The target is a thiamine-binding protein domain-containing protein from the bacterial family Aerococcaceae, and the sequence used here may be a single domain of it.

Target sequence: MSRGSIAFQVLPLYTEEKRSLAAIDRAIAHIQAQQDIHMSVGAFETTLEGEFARLMQVLEEAVVIAGENGEDIFVNVKLRYHKEGEMLTSEDKLAKYRS

The binder is a nanobody (VHH) of 126 residues. Numbering runs sequentially along each chain and follows no antibody scheme.

Starting design: QVQLVESGGGLVQAGGSLRLSCAVSGRTSGVYYVGWFRQAPGKEREFVAGIFLLLDSTYVADSAKGRFTISRDNAKNSVYLQMDSLKPEDTALYYCAAYTLDTDPDDSGVTFDTYWGQGTQVTVSS

Co-folded model of the target and the binder:
């Protein structure tokens, strides 16, 4: 099973602020409903961790639902991939900074 | 309001097959995802399979991969779980769930809701 992490940011183009935030919120709500993925939401990007093929599927779904009302969606994506094995999760990297 | 009715459960011998149906009715326009979950006695409810309706993309949990297939029939507003090569450890109460996302008419917010069916029992004997 290949593991990975994805950091991404959804940027609706040519869209007023309220509609842009709703698009981003739809993506986040969909991801939060997935039982098998660790997610954290930051000020500038959302981080997903889990099985890599599953992360790619969920990323595509998140983009589609963000733009479901016709929004033109730009996405910045950073990927980390490791074939067969475990990698340090974002929780593992951040655990020392949590209370 | 979304209503879900599961059917197709029953008793089957190991190695057998069942097809579960999830009929989705009511205000279905906001439903974007349907999933199957199961709960065995003494265990937590676990995800089995799901379908994202905007793309028809599907995901099957590792415990069922290669044996279970999720599909839908838009004409009947139904989602199916085809379960093949059944094992005693698949014995559980199977639920379907529908996820809705509604954007407020003025784009001021988004409401996420989950609707569950009553469940259908699957029992696999050795």
């Amino acid at each position: 099973m290949s593991r990975g992490s994805i950091a991404f940011q959804v940027l609706p183009l040519y869209t007023e602020e309220k509609r842009s935030l709703a698009a981003i919120d739809r993506a986040i709500a969909h991801i939060q409903a997935q039982q098998d993925i660790h997610m954290s939401v930051g000020a500038f990007e959302t981080t997903l961790e889990g099985e890599f093929a599953r992360l790619m599927q969920v990323l595509e779904e998140a983009v589609v639902i963000a733009g479901e009302n016709g929004e033109d969606i730009f996405v910045n994506v950073k990927l980390r991939y490791h074939k067969e094995g475990e990698m340090l999760t974002s929780e593992d990297k951040l655990a020392k900074y949590r209370s | 309001q979304v209503q879900l009715v599961e059917s197709g459960g029953g008793l089957v011998q190991a190695g057998g097959s069942l097809r579960l149906s999830c009929a989705v009715s009511g205000r279905t326009s906001g439903v974007y995802y349907v999933g199957w979950f199961r709960q065995a006695p003494g265990k937590e409810r676990e995800f089995v399979a799901g379908i994202f309706l905007l793309l028809d993309s599907t995901y099957v949990a590792d415990s069922a991969k290669g044996r279970f297939t999720i599909s839908r029939d838009n004409a009947k507003n139904s989602v199916y779980l085809q379960m093949d090569s059944l094992k005693p450890e698949d014995t559980a109460l199977y639920y379907c769930a529908a996820y809705t996302l509604d954007t407020d008419p003025d784009d001021s917010g988004v409401t996420f809701d989950t609707y569950w069916g009553q469940g259908t029992q699957v029992t696999v004997s050795s």

The site on the target is mostly helical, covering two stretches, K18 to A33 and R54 to I65, along with nearby loop residues such as D36. Small and nonpolar side chains, including A22, A33, V64 and I65, lie among charged ones such as R26, E60 and E61. In the starting design, the nanobody's CDR1 meets the target's H30, CDR2 lies mainly along the second stretch, and CDR3 mainly along the first.

Every structure and every statement about binding below comes from computation, and none has been measured. Each candidate makes one or two replacements in the best design so far and is compared with it.

## Candidate 1: D107→S

Versus the starting design, D107→S is predicted to bind far worse. The binder's D107, in CDR3, only grazes the target's K18, and the serine variant cannot be placed reliably on the target. Removing a negative charge near a lysine may matter, but so light a contact does not explain so large a loss.

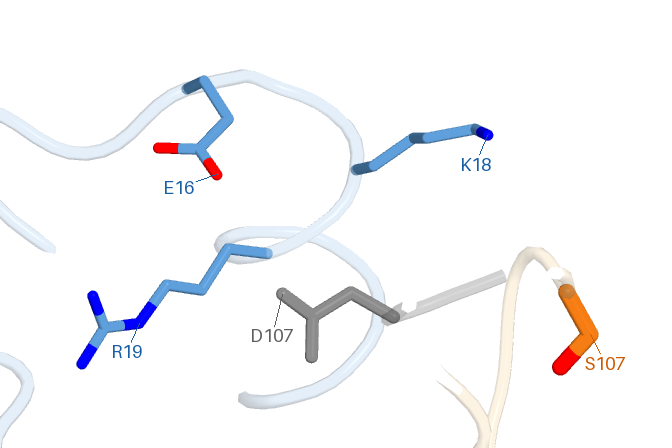
D107→S overlaid on the earlier pose near the target's E16, K18 and R19, with the old side chain gray, the new one orange and target residues blue. Throughout, dashed lines are the polar contacts of just the one model drawn; a bond that most other predictions lack is treated as absent in the text.

## Candidate 2: Y59→I

Y59→I: a far worse binder, by prediction. In CDR2, Y59 hydrogen-bonds to the target's D36 and rests against both D36 and R54. With isoleucine, no dependable binding arrangement emerges. Isoleucine has neither a flat ring nor a hydrogen-bonding group, so it is plausibly a poor partner for this charged patch.

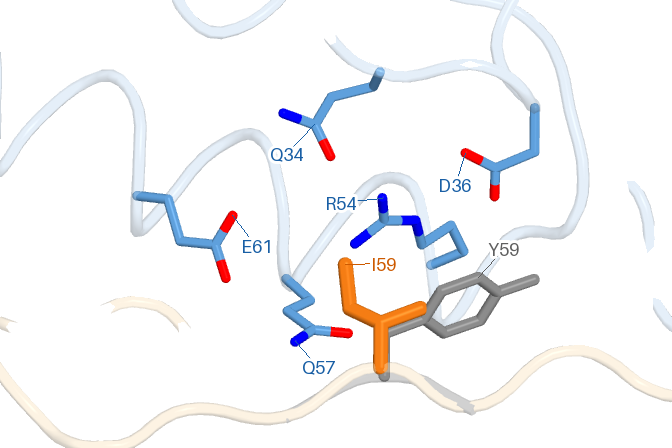
Y59→I overlaid on the earlier pose, with the target's D36, R54 and Q57.

## Candidate 3: V110→N

The interaction made by the V110→N variant is predicted to lose much strength against the starting design. V110, in CDR3, sits against the target's A22, D25 and R26, whereas the variant's position on the target is uncertain. Charged residues have nonpolar carbons too, and valine probably fits against these and the alanine better than a polar amide does.

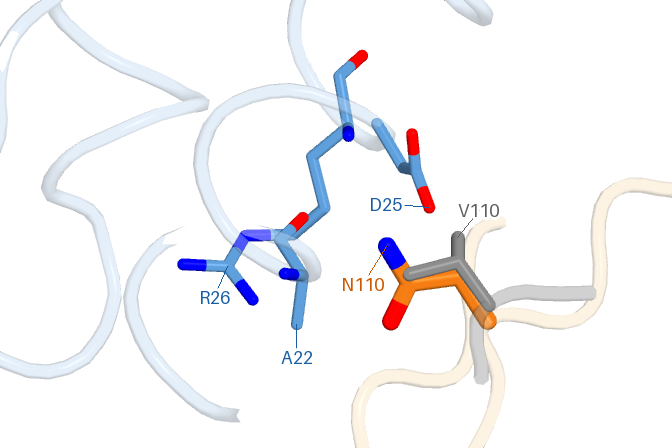
V110→N overlaid on the earlier pose, with the target's A22, D25 and R26.

## Candidate 4: V110→Q

Next comes V110→Q, whose computed binding is far weaker than that of the starting design. Glutamine offers the same amide with a longer reach, yet again no trustworthy complex replaces valine's contacts with the target's A22, D25 and R26. Together, the two amides suggest that this spot prefers a compact, nonpolar side chain.

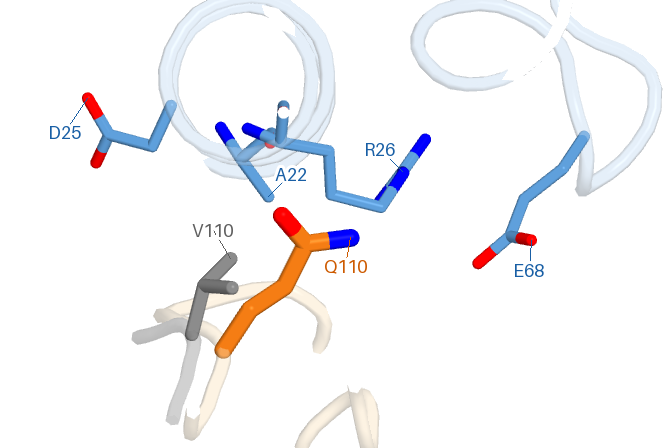
V110→Q overlaid on the earlier pose, with the target's A22, D25, R26 and E68.

## Candidate 5: Y33→V

Compared with the starting design, Y33→V is expected to bind much worse. The binder's Y33, in CDR1, lies against the target's H30, and the valine variant finds no convincing placement. A broad aromatic ring suits a histidine neighbour, and valine is probably too short to cover the same surface.

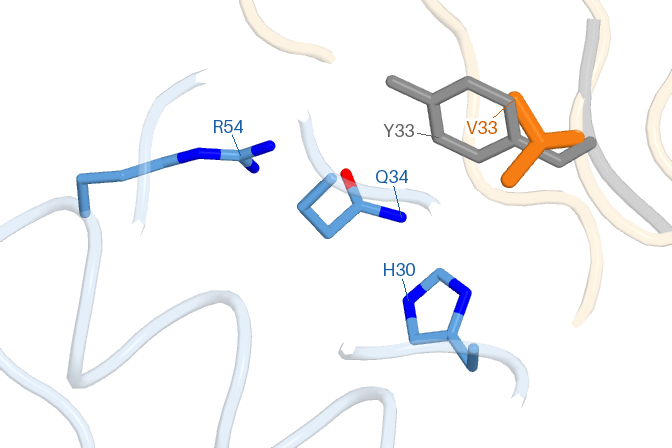
Y33→V overlaid on the earlier pose, with the target's H30, Q34 and R54.

## Candidate 6: T103→V

T103→V: a much worse binder in the model. T103, in CDR3, hydrogen-bonds to the target's R26, while the variant cannot be positioned with confidence. Valine has nearly the shape of threonine but carries a methyl in place of the hydroxyl, which points to the lost hydrogen bond as the likely cause.

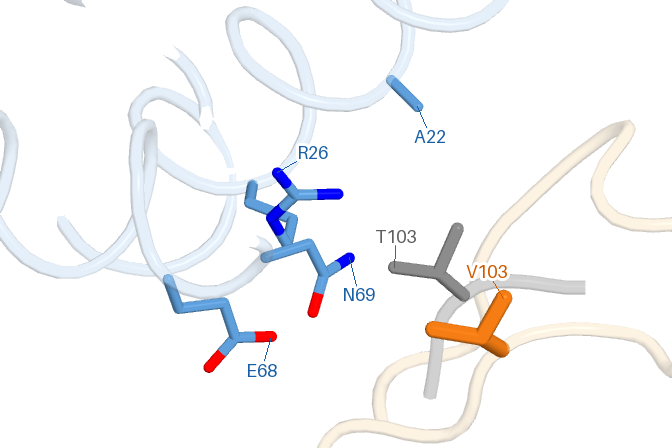
T103→V overlaid on the earlier pose, with the target's A22, R26, E68 and N69.

## Candidate 7: L55→K

The modelled interaction of the L55→K variant gains strength over the starting design. L55, in CDR2, leans on the target's E60 and V64. Lysine keeps both contacts and adds a salt bridge to E60. The gain probably comes from its two-part chemistry: a hydrocarbon stem for the valine and a positive tip for the glutamate. K55 is carried forward in the new best design so far.

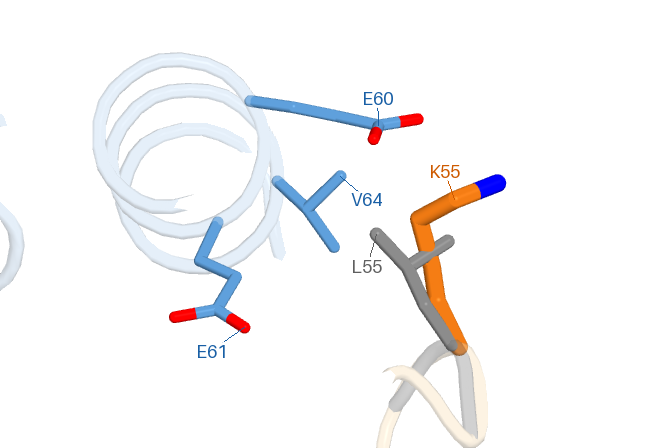
L55→K with the target's E60, E61 and V64.

## Candidate 8: F52→L and Y99→Q

Here the variant carries F52→L and Y99→Q, and its predicted binding is far weaker than that of the best design so far. F52, in CDR2, spans the target's H30, E61 and V64, while Y99, in CDR3, covers the target's A33. The variant has no reliable placement. Losing two rings probably removes useful contact surface, but their separate effects cannot be read from this pair.

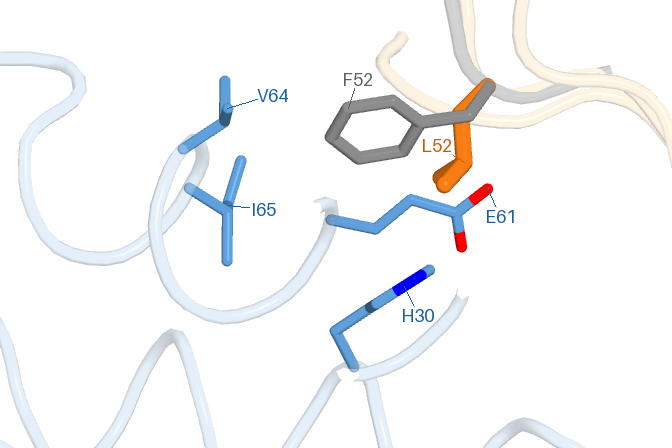
F52→L overlaid on the earlier pose, with the target's H30, E61, V64 and I65.

## Candidate 9: Y33→R

Versus the best design so far, Y33→R is predicted to bind worse. Arginine gives up tyrosine's contact with the target's H30, and instead hydrogen-bonds to the target's Q34 and to the backbone of its A33. It also brings a positive charge close to the target's R54. Elsewhere, the binder's L101 gains contact with the target's A29, but the binder's Y32 loses its hydrogen bond to H30. The looser hold on H30 and the charge repulsion seem to outweigh the new bonds.

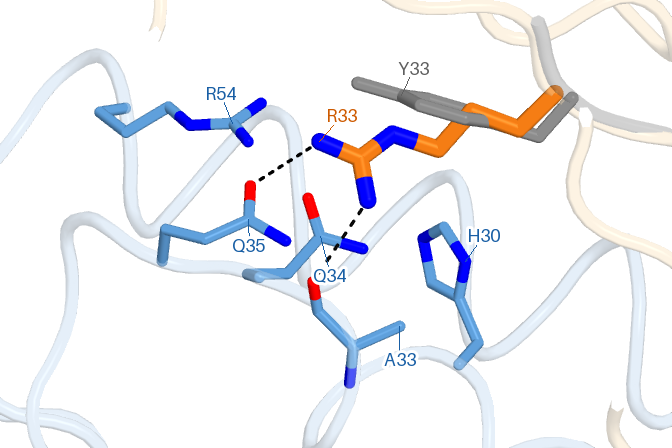
Y33→R with the target's H30, A33, Q34 and R54.

## Candidate 10: Y33→K and F52→L

Y33→K with F52→L: a far worse binder, as computed. Both original rings touch the target's H30, and F52 also reaches E61 and V64. Without them the model settles on no credible complex. The result fits the idea that H30 favors aromatic neighbours, although it isolates neither replacement.

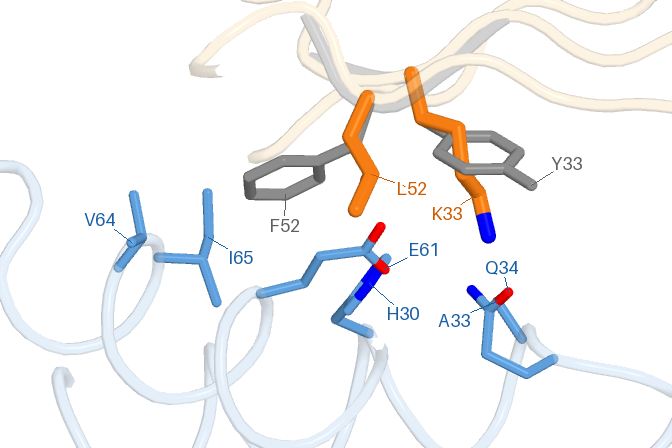
Y33→K and F52→L overlaid on the earlier pose, with the target's H30, A33, E61 and V64.

## Candidate 11: Y99→T

The interaction made by the Y99→T variant is expected to lose a great deal of strength against the best design so far. The binder's Y99 covers the target's A33, and with threonine the arrangement of the complex is unclear. Alanine projects very little from a helix, so the binder may need a large side chain to reach it. The ring may also support the shape of CDR3.

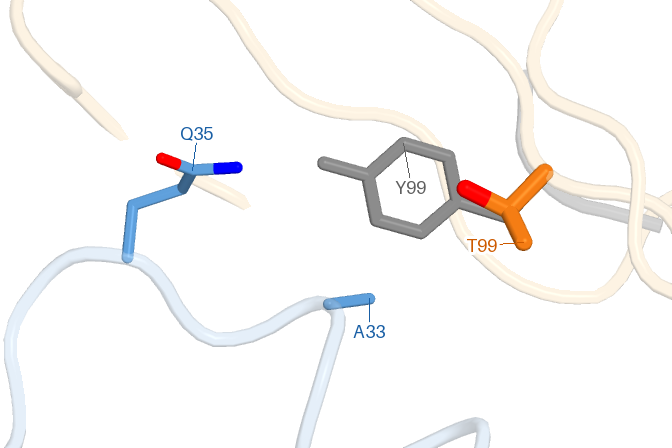
Y99→T with the target's A33 and Q35.

## Candidate 12: T103→E

Now T103→E is assessed, and its modelled binding is far weaker than that of the best design so far. In place of threonine's hydrogen bond, glutamate lies against the target's R26 and forms a salt bridge with it. The binder's L54 and S108 pick up contacts with the target's E68 and K18, respectively, while the binder's D107 loses those it now has with K18 and R19.

These contacts do not readily explain so large a loss, though the longer side chain may displace the loop. Taken with the valine result, this suggests that position 103 needs to be both small and polar.

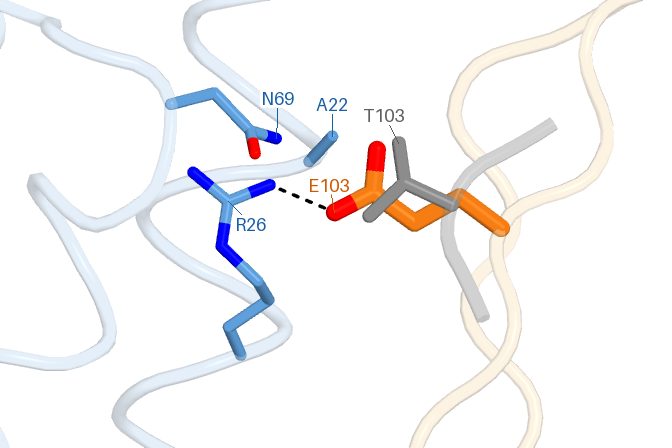
T103→E with the target's A22, R26 and N69.

## Candidate 13: L101→F and D107→L

Relative to the best design so far, L101→F with D107→L is predicted to bind far worse. In CDR3, L101 fits against the target's R26 and I65, and D107 against K18 and R19. The variant cannot be located on the target with any assurance. Phenylalanine may crowd its space, and leucine removes a negative charge beside two positive residues; either or both could be responsible.

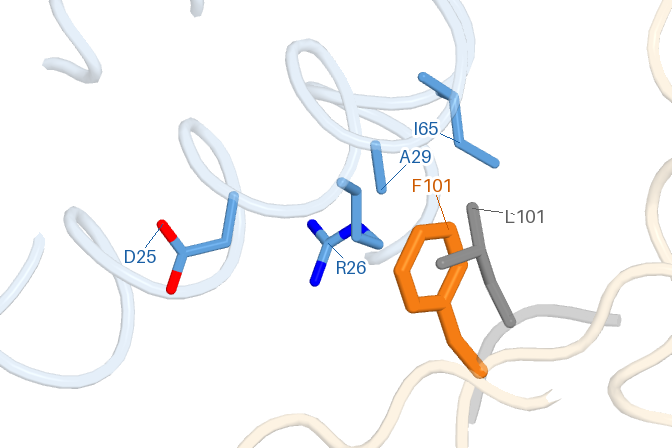
L101→F with the target's D25, R26, A29 and I65.

## Candidate 14: S108→Y

S108→Y: a better binder, by prediction. S108, in CDR3, has no lasting contact with the target, whereas tyrosine lies against the target's K18 and R19. The binder's D107 loses its contacts with that same pair. An aromatic face suits the long stems and positive ends of lysine and arginine, and probably covers them better than aspartate does. Y108 joins K55 in the best design so far.

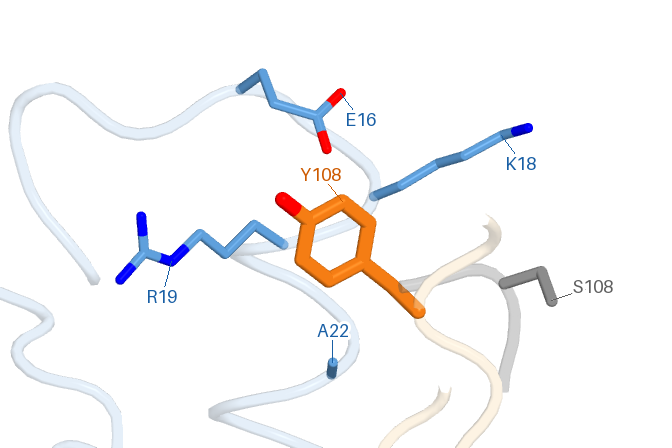
S108→Y with the target's E16, K18, R19 and A22.

## Candidate 15: Y59→H and T114→I

The computed interaction of the variant with Y59→H and T114→I loses much strength against the best design so far. The binder's Y59 hydrogen-bonds to the target's D36 and touches R54, while T114, in CDR3, makes no consistent target contact. The variant yields no dependable complex, so we cannot see what histidine does here or assign the loss to either replacement.

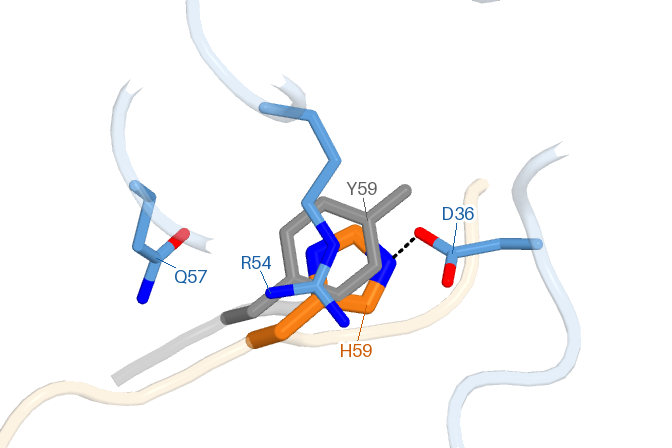
Y59→H with the target's D36, R54 and Q57.

## Candidate 16: V34→M and Y59→H

This variant combines V34→M and Y59→H, and its predicted binding is stronger than that of the best design so far. The binder's position 34, in CDR1, has no persistent target contact as either valine or methionine. H59 keeps tyrosine's hydrogen bond to the target's D36 and its contacts with D36 and R54. The contacts therefore do not explain the gain, and neither replacement can take the credit alone.

Histidine, unlike isoleucine, is still a ring that can hydrogen-bond. The previous candidate's loss may thus stem from T114→I, or histidine may need M34 alongside it. Both M34 and H59 are carried forward.

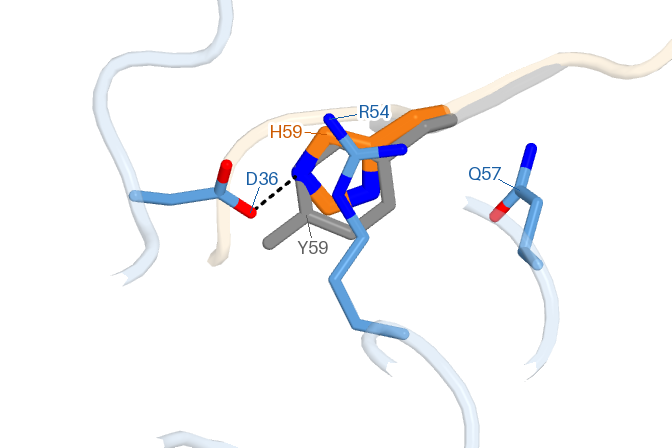
Y59→H with the target's D36, R54 and Q57.

## Candidate 17: P105→E

Versus the best design so far, P105→E is predicted to bind about equally well. Neither proline nor glutamate at this CDR3 position stays in contact with the target, which may be why the replacement is tolerated. The binder's framework residue F37 gains a contact with the target's Q35, to no evident benefit. P105 is retained.

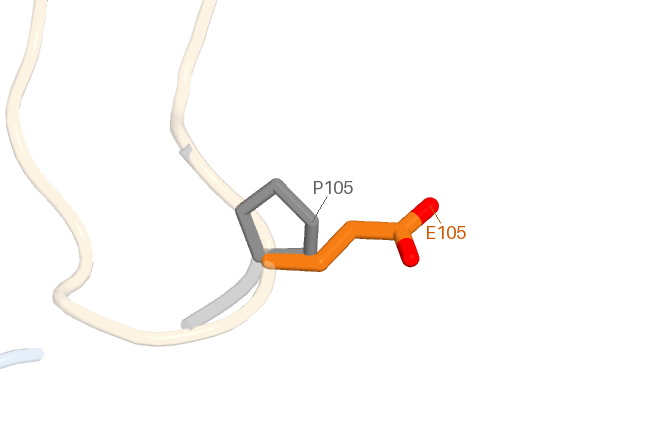
P105→E, with no target residue close enough to be drawn.

## What the target wants from a binder

The best design overall is candidate 16, which differs from the start by V34→M, L55→K, Y59→H and S108→Y. It is predicted to bind far better than the starting design, although its modelled interface is only moderately confident.

Final design: QVQLVESGGGLVQAGGSLRLSCAVSGRTSGVYYMGWFRQAPGKEREFVAGIFLLKDSTHVADSAKGRFTISRDNAKNSVYLQMDSLKPEDTALYYCAAYTLDTDPDDYGVTFDTYWGQGTQVTVSS

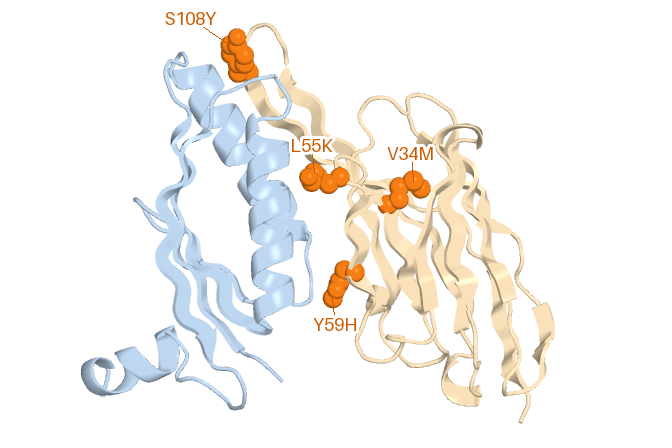
The whole final complex, with the target pale blue, the binder pale orange and the side chains that differ from the start as orange spheres.

The predictions favor aromatic and nonpolar cover across the middle of the site. The binder's Y32, Y33 and F52 surround the target's H30; its F52, L54 and L101 share the V64 and I65 patch; and its Y99 and F112 cover A33. Of these, only Y33 and Y99 are replaced singly, so the case for keeping their rings is the most direct. The binder's S57 and T58 add hydrogen bonds to the target's E61 and Q57, but go untested.

Around that centre, the predictions favor lysine at binder position 55 for the target's E60 and V64, and tyrosine at 108 for K18 and R19. Position 59 appears to need a hydrogen-bonding ring for the target's D36, with histidine favored in the company of M34. The target's R26 is best served, among the residues tried, by a small hydroxyl-bearing side chain at binder position 103 and a compact nonpolar one at 110.

The predictions argue against shrinking the rings at binder positions 33 and 99, putting amides at 110, or bringing positive charge near the target's R54. They also favor keeping the binder's D107, despite its slight role in the contacts. Finally, an added salt bridge is not enough on its own: it accompanies a predicted gain at position 55, where the existing contacts survive, and a large predicted loss at 103, where neighbouring contacts shift.